# Nanobody substitutions at a tryptophan-centred site on a peptidoglycan binding-like domain

A helix-borne tryptophan lay at the centre of the site studied on the peptidoglycan binding-like domain-containing protein of Calditerricola satsumensis. All structures and binding changes described here were computed from modelled interfaces, and none was measured.

Target sequence: MVIDGPLFGYAGVEYRKLVRGDRGSLVVLVQNRLRAAGYYKGSCHGVFDGATEYAVKRFQRAWGLPVTGLIGWQDYVALGLIE

Starting nanobody sequence: QVQLQESGGGLVQAGGSLRLSCAASGRTDSILLSGWFRQAPGKEREFVAAISRNGSITNYADSVKGRFTISRDNAKNTVYLQMNSLKPEDTAVYYCAALSVSSDGLLDEYWGQGTQVTVSS

Backbone model:
């Protein structure tokens, strides 16, 4: 089910897990969605920092997802980043 | 924009079964994840089970694994919780919840009003 390492496959496409230290527009989107749902309190600056990781863990605990602090395949689905 | 209505709660003896239903209306195609939560008197609300729109995710709290099954009927926009081998500690108000993406791309949580489940010994 869950693939070890930095990538995962979903519906025939490989995706990169998002982890602390990552940057970019996908991190901005994650931050925006977590903030809208009440899990993230910071600005959506596009840097996967400690506050972002904490918010990810809060979200994962709330919805029974693996509490990893990173964005893996279940988190992509739950956040609407993939179908 | 999403409305959720629980049904199926009631009084049942320990060892019995109940099936809860959660009917969704409104922007149901925007739902990403549906779940069941429960809150017993004097306790914080806790996660019970979740299912994704396509069924790729089915997750359970450790306390209910092997006894409860979450499922969905997409044609009816309804999510079910089959609760078997019920114990007095399962007594709680059960809430249906949905995690939905708005047209603006923002994530929102919607909650039903709850249905009481009481398990007598």
């Amino acid at each position: 089910m869950v693939i070890d390492g930095p990538l995962f496959g979903y519906a025939g496409v490989e995706y990169r897990k998002l982890v602390r230290g990552d940057r970019g527009s996908l991190v901005v989107l994650v931050q925006n969605r977590l903030r809208a749902a009440g899990y993230y309190k910071g600005s959506c600056h596009g840097v996967f920092d400690g506050a972002t990781e904490y918010a990810v863990k809060r979200f994962q605990r709330a919805w029974g997802l693996p509490v990893t602090g990173l964005i893996g395949w279940q988190d992509y689905v739950a956040l609407g980043l993939i179908e | 924009q999403v409305q959720l209505q629980e049904s199926g709660g009631g009084l049942v003896q320990a060892g019995g079964s109940l099936r809860l239903s959660c009917a969704a209306s409104g922007r149901t195609d925007s739902i990403l994840l549906s779940g069941w939560f429960r809150q017993a008197p004097g306790k914080e609300r806790e996660f019970v089970a979740a299912i994704s729109r396509n069924g790729s995710i089915t997750n359970y709290a450790d306390s209910v694994k092997g006894r409860f099954t979450i499922s969905r009927d997409n044609a009816k926009n309804t999510v079910y919780l089959q609760m078997n081998s019920l114990k007095p500690e399962d007594t709680a108000v059960y809430y249906c919840a949905a995690l939905s993406v708005s047209s603006d791309g923002l994530l929102d949580e919607y909650w039903g009003q709850g249905t009481q489940v009481t398990v007598s010994s």

Numbering ran sequentially along each chain rather than by an antibody scheme. The central target residue, Trp63, met the nanobody's CDR1, CDR3 and framework. Each mutant was built on and compared with the baseline, the best design up to that point.

## Around Trp63 and Arg33

L99N replaced a CDR3 leucine that rested against target Phe59 and Trp63. The substitution was predicted to diminish binding. Asn99 still met Trp63 and hydrogen-bonded to the backbone of target Ala78, but left Phe59. A polar amide probably covered these aromatic rings less well than leucine.

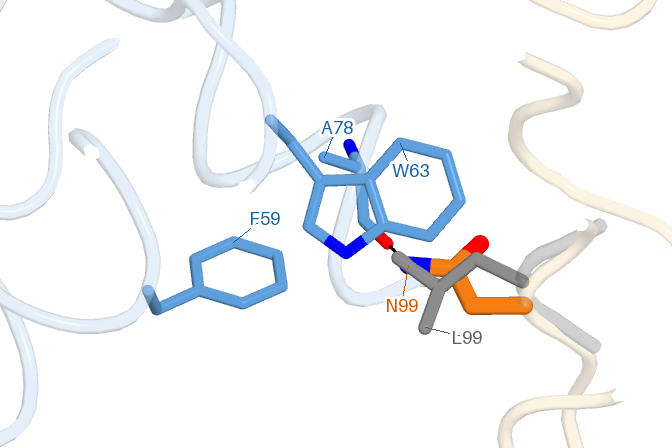
L99N beside target Phe59, Trp63 and Ala78, with the old side chain gray, the new one orange and target residues blue. In every panel, a dashed line is a polar contact in that particular model; some don't hold up in repeat predictions, and the text doesn't count them.

G35M added a long side chain in CDR1, where glycine had only grazed target Trp63. Predicted binding fell sharply. The mutant could not be placed reliably on the target, perhaps because methionine found no room near the tryptophan.

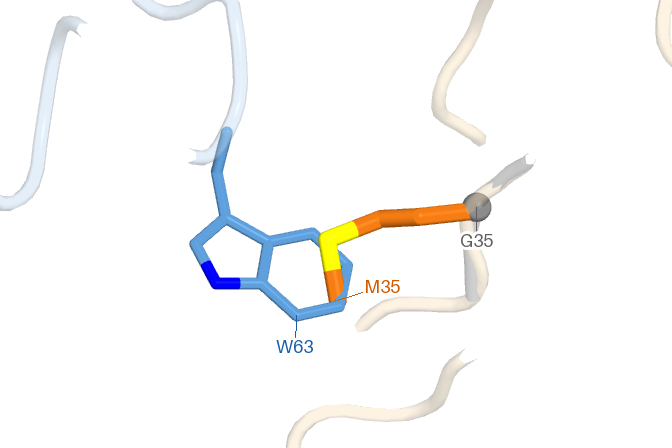
G35M laid onto the earlier pose, with target Trp63.

G105V altered a CDR3 glycine whose backbone hydrogen-bonded to target Arg33. The model predicted diminished binding. Val105 lay against target Leu29, and the backbone bond to Arg33 passed to nanobody Asp104. Branched valine may have disfavoured a loop shape that glycine allowed.

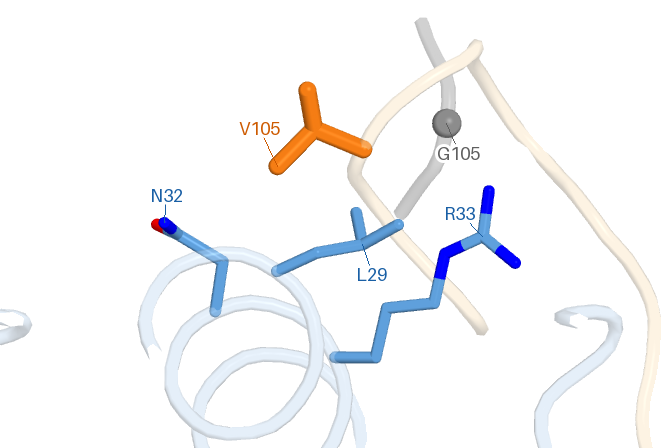
G105V with target Leu29, Asn32 and Arg33.

G35P and L99F together replaced the glycine near target Trp63 and the leucine on target Phe59 and Trp63. The pair was predicted to diminish binding. The nanobody adopted another pose, with Pro35 on target Leu29 and Phe99 on target Ser25, Leu26 and Leu29. Either substitution could have disturbed the original fit.

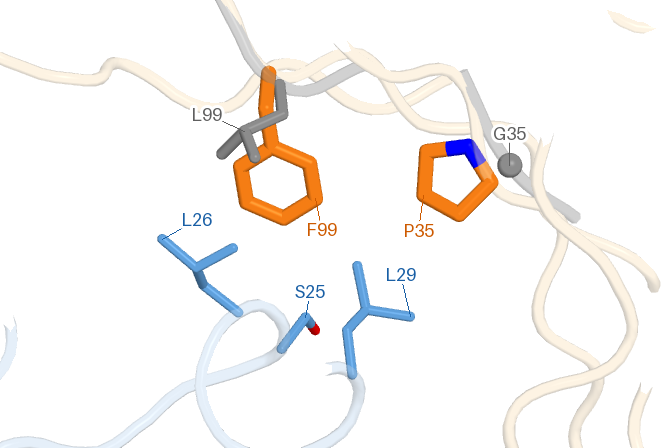
L99F and G35P with target Ser25, Leu26 and Leu29, the old binder laid onto the new pose.

## The Ala37 and Tyr39 edge

L107K changed a CDR3 leucine that lay against target Arg33 and Ala37 and shared a main-chain hydrogen bond with the latter. A large loss of binding was predicted. Lys107 touched target Ala37 and Gly38 instead, and nanobody Asn59 lost its hydrogen bonds to target Gly64 and Gln74. A positive charge was probably ill suited to a spot beside arginine.

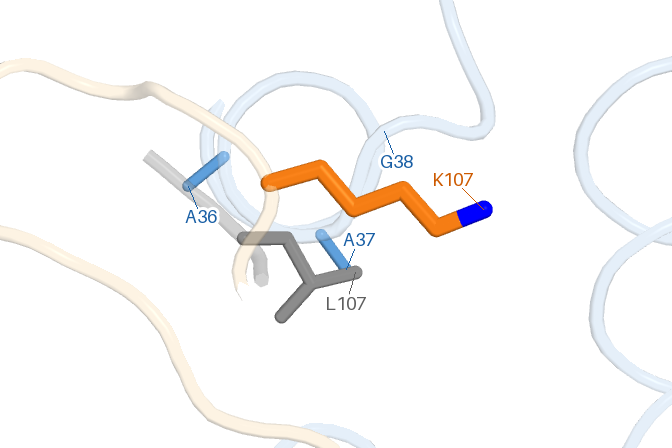
L107K with target Ala36, Ala37 and Gly38, the old binder laid onto the new pose.

E109F removed a CDR3 glutamate that both contacted and hydrogen-bonded to target Tyr39 and Trp63. This was predicted to diminish binding severely. No dependable pose emerged, plausibly because phenylalanine could not accept hydrogen bonds from the tyrosine hydroxyl and indole NH.

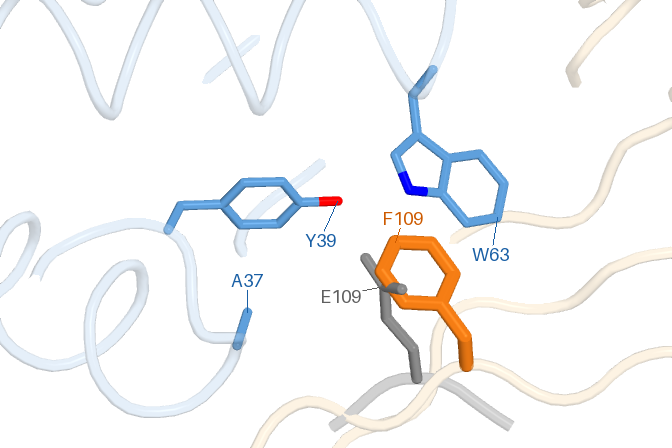
E109F with target Ala37, Tyr39 and Trp63.

L107F put an aromatic ring in place of the leucine on target Arg33 and Ala37. Predicted binding dropped steeply. Phe107 kept both neighbours and reached target Leu79, but the main-chain bond disappeared, as did the packing of nanobody Ala97 and Glu109 against Trp63. Taken with lysine, this suggested that the position required leucine's shape as well as its nonpolar character.

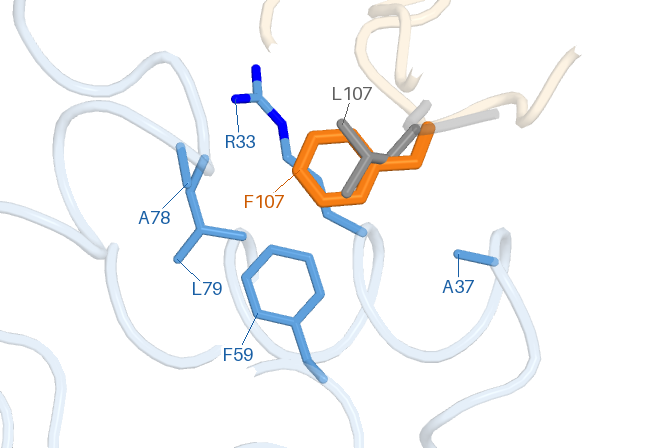
L107F with target Arg33, Ala37, Phe59, Ala78 and Leu79.

## From Trp63 to Gly80

L33T shortened a CDR1 side chain that rested on target Trp63. The substitution was predicted to diminish binding. Thr33 still touched the ring, but nanobody Leu32 left target Leu79 and nanobody Asn59 lost its bond to the Gly64 backbone. The smaller residue may have supported the surrounding interface less well.

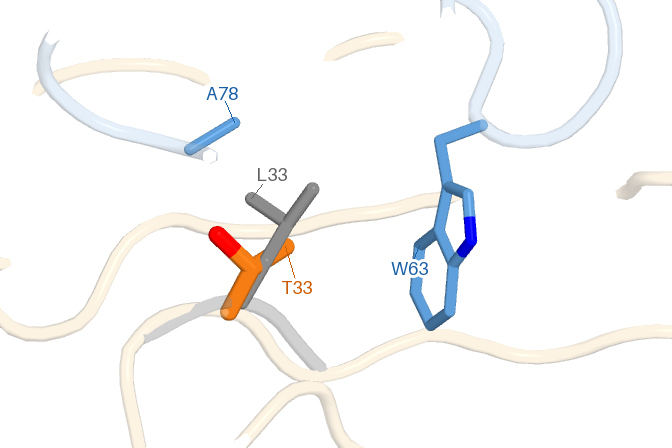
L33T with target Trp63 and Ala78.

V101I lengthened a CDR3 valine that scarcely reached target Arg33. It was predicted to boost binding, and this mutant became the baseline. Ile101 settled against Arg33, and nanobody Leu99 gained target Ala78, although nanobody Leu32 lost Leu79. The extra carbon probably helped cover the arginine's aliphatic stem.

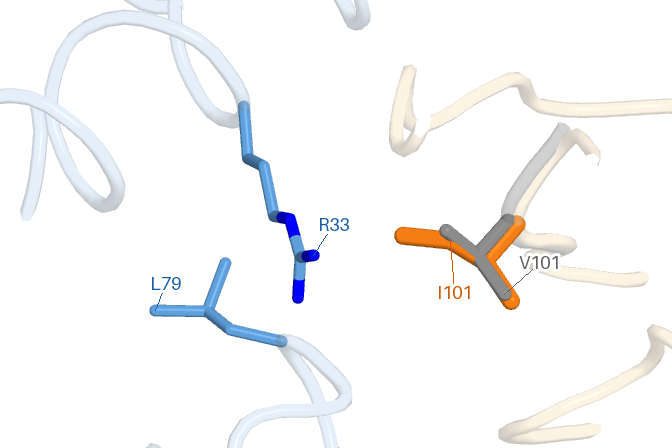
V101I with target Arg33 and Leu79.

L32F enlarged a CDR1 leucine that now touched only target Gly80. Diminished binding was predicted. Phe32 spread across target Val77, Ala78, Leu79 and Gly80, while nanobody Leu99 lost Ala78 and Leu107 lost its main-chain bond to Ala37. The ring seemed to gain its contacts at the expense of CDR3.

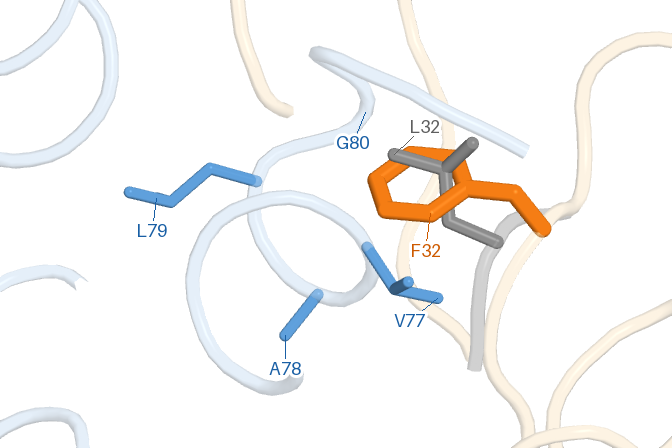
L32F with target Val77, Ala78, Leu79 and Gly80.

## The Gly64 loop and its neighbours

N59D charged a CDR2 asparagine that hydrogen-bonded to target Gln74 and the Gly64 backbone. The model predicted greatly diminished binding. It found no trustworthy pose, possibly because aspartate lacked the amide's hydrogen-bond donor and brought a negative charge near a backbone carbonyl.

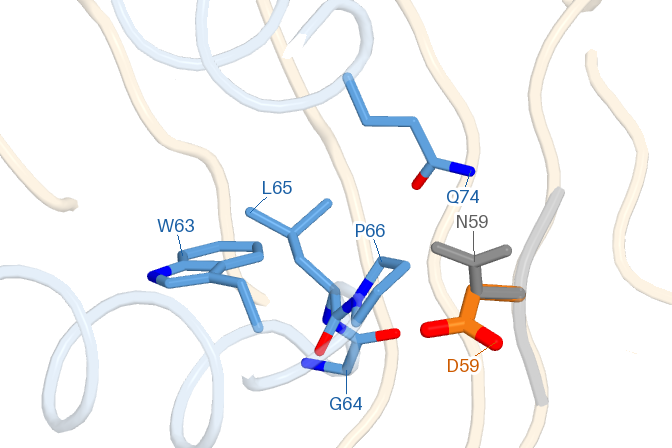
N59D laid onto the earlier pose, with target Trp63, Gly64, Leu65, Pro66 and Gln74.

L33Y and D108E replaced the CDR1 leucine on target Trp63 and a CDR3 aspartate that brushed target Ala36. Together they were predicted to boost binding, and both entered the baseline. Tyr33 hydrogen-bonded to the Trp63 backbone and lay against target Trp63, Leu65 and Ala78, whereas Glu108 made no persistent contact. The backbone bonds to target Gly64 and Ala37 were lost, along with the contact between nanobody Leu99 and Ala78. Tyrosine offered both a broad ring and a hydroxyl, but neither substitution was tested alone, so the gain belonged to the pair.

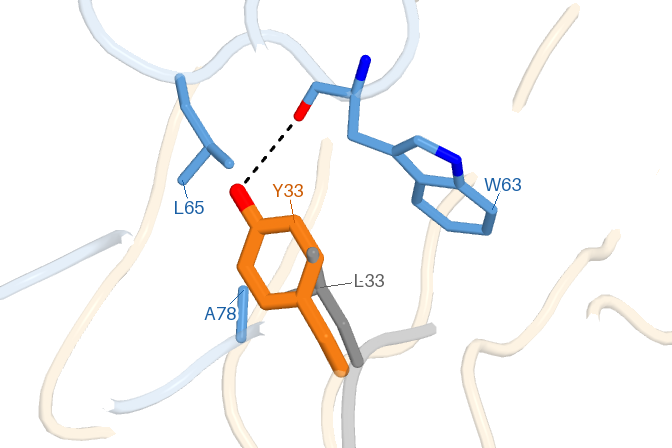
L33Y with target Trp63, Leu65 and Ala78.

N59G and E109Q changed the asparagine on target Gly64 and Gln74 and the glutamate bonded to target Tyr39 and Trp63. Predicted binding was much diminished. Gly59 made no lasting contact, and nanobody Tyr33 lost its backbone bond to Trp63 and its contact with Leu65. Gln109 retained the glutamate's hydrogen bonds and added one to the target Ala37 backbone. Removal of the asparagine was a plausible cause, but could not be separated from loss of the glutamate's charge.

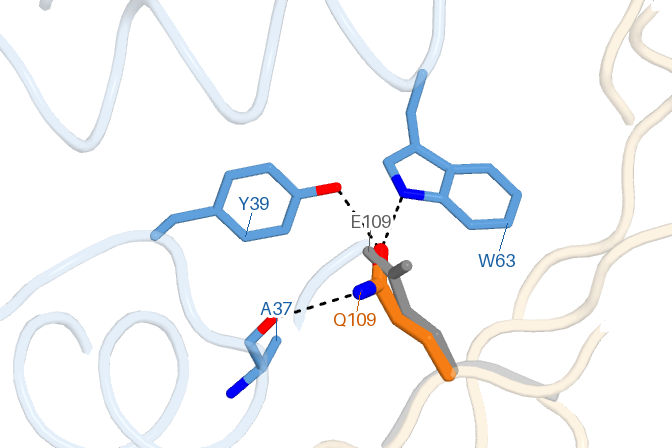
E109Q with target Ala37, Tyr39 and Trp63.

## The rim around Tyr10, Gly80 and Glu83

N54S shortened a CDR2 asparagine that was by then only loosely engaged with target Tyr10 and Glu83. Predicted binding was essentially unchanged, and the baseline stood. Ser54 held no stable contact, suggesting that this position contributed little.

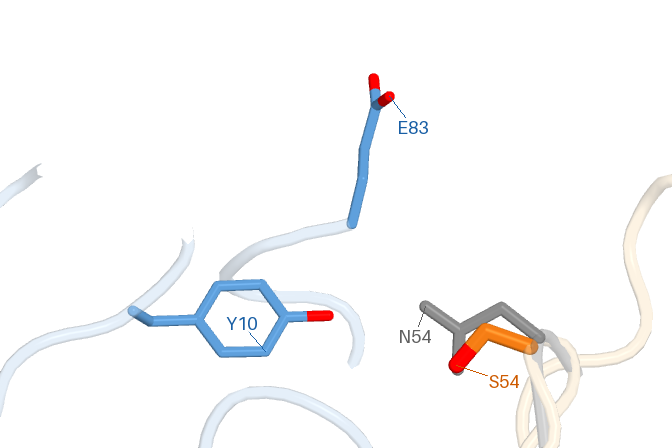
N54S with target Tyr10 and Glu83.

L32S placed a small polar residue where the CDR1 leucine had touched target Gly80. The substitution was predicted to boost binding and was carried forward. Ser32 hydrogen-bonded to the backbone of target Ala78, nanobody Leu99 regained Ala78, and nanobody Ile101 reached Gly80. In contrast to phenylalanine, serine apparently satisfied an exposed backbone group while leaving space for CDR3.

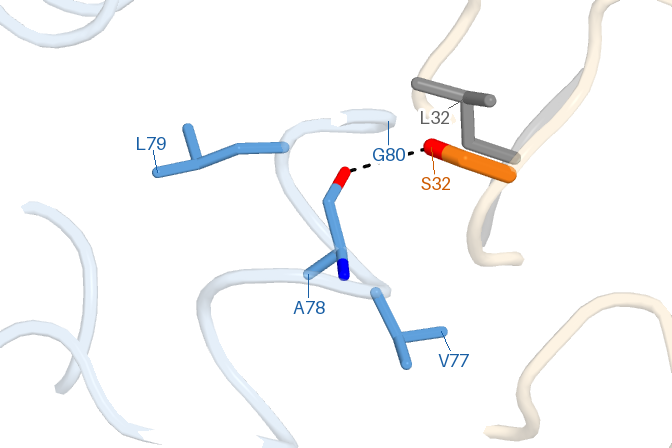
L32S with target Val77, Ala78, Leu79 and Gly80.

I101V reverted the CDR3 isoleucine, now on target Arg33 and Gly80. The prediction showed little change in binding, so isoleucine stayed. Val101 lost Gly80 but rested on Arg33, which it had hardly reached before, and nanobody Leu107 recovered its bond to Ala37. Isoleucine's earlier advantage therefore seemed to depend on the surrounding residues.

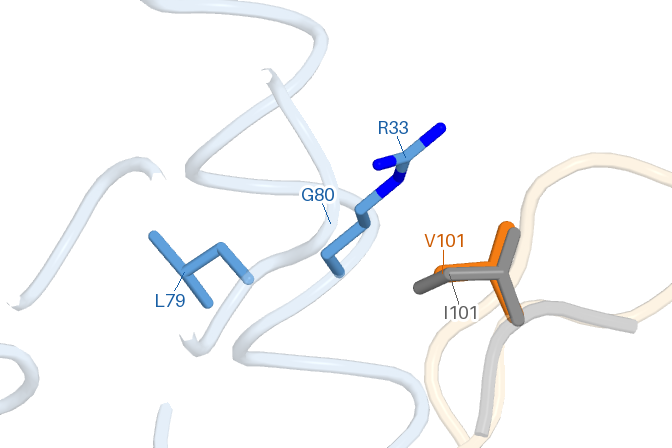
I101V with target Arg33, Leu79 and Gly80.

R53L and I57M changed two CDR2 residues: an arginine now in marginal contact with target Glu83, and an isoleucine on target Trp73, Gln74 and Val77. Predicted binding held about level, and neither was kept. Leu53 had no consistent partner, while Met57 covered the same patch as isoleucine. The starting design's salt bridge from Arg53 to Glu83 had already faded, so there was probably little to lose.

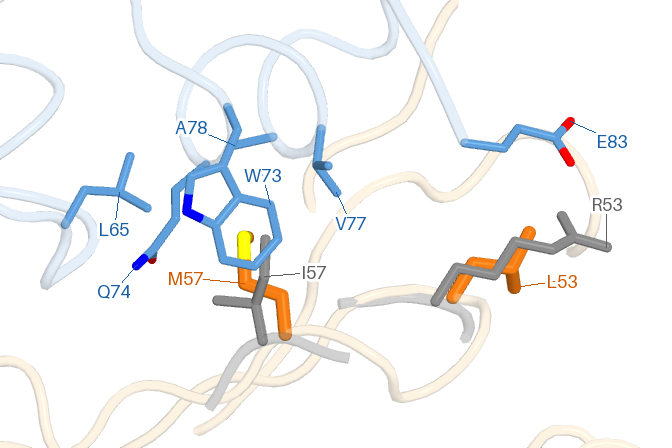
I57M and R53L with target Leu65, Trp73, Gln74, Val77, Ala78 and Glu83.

I101L exchanged the isoleucine on target Arg33 and Gly80 for its isomer. No appreciable change in binding was predicted, and the baseline was retained. Leu101 kept both contacts, suggesting that branching mattered little here.

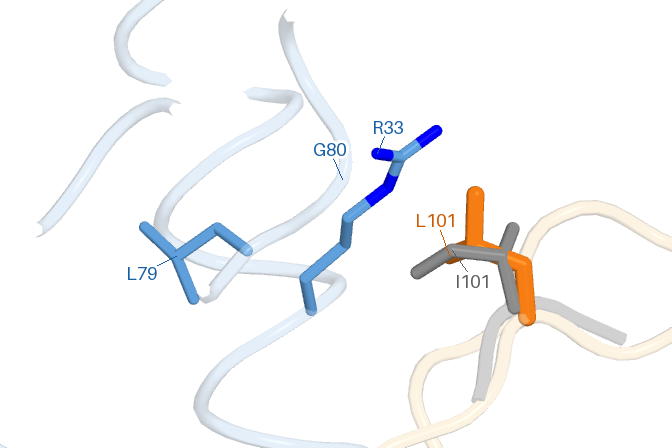
I101L with target Arg33, Leu79 and Gly80.

## The assembled interface

The best design carried L32S, L33Y, V101I and D108E. It was predicted to bind far better than the starting nanobody, with a confidently modelled interface.

Final nanobody sequence: QVQLQESGGGLVQAGGSLRLSCAASGRTDSISYSGWFRQAPGKEREFVAAISRNGSITNYADSVKGRFTISRDNAKNTVYLQMNSLKPEDTAVYYCAALSISSDGLLEEYWGQGTQVTVSS

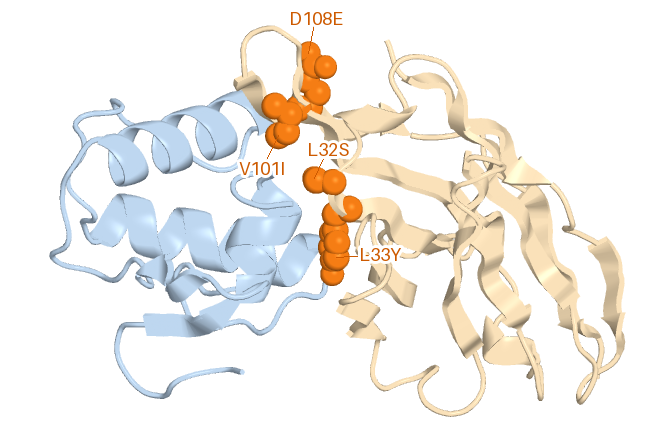
The final complex, with the target pale blue, the nanobody pale orange and side chains differing from the start as orange spheres.

The predictions favoured enclosing target Trp63 with nanobody Tyr33, Phe37, Phe47, Ala97 and Leu99, with glycine retained at position 35. Hydrogen bonds flanked this core, from nanobody Glu109 to target Tyr39 and Trp63, from Asn59 to target Gln74, and from a small polar Ser32 to the target Ala78 backbone. Along the target's Arg33 helix, the model preferred nanobody Gly105 and Leu107, and accepted valine, isoleucine or leucine at 101 in the final background. Nanobody position 57 covered target Trp73 and Val77 with a nonpolar chain, while 53 and 54 appeared tolerant.

The predictions argued against phenylalanine at nanobody positions 32, 107 and 109, methionine at 35, valine at 105, smaller or more polar replacements for leucine such as Thr33 and Asn99, and new charges at 59 or 107.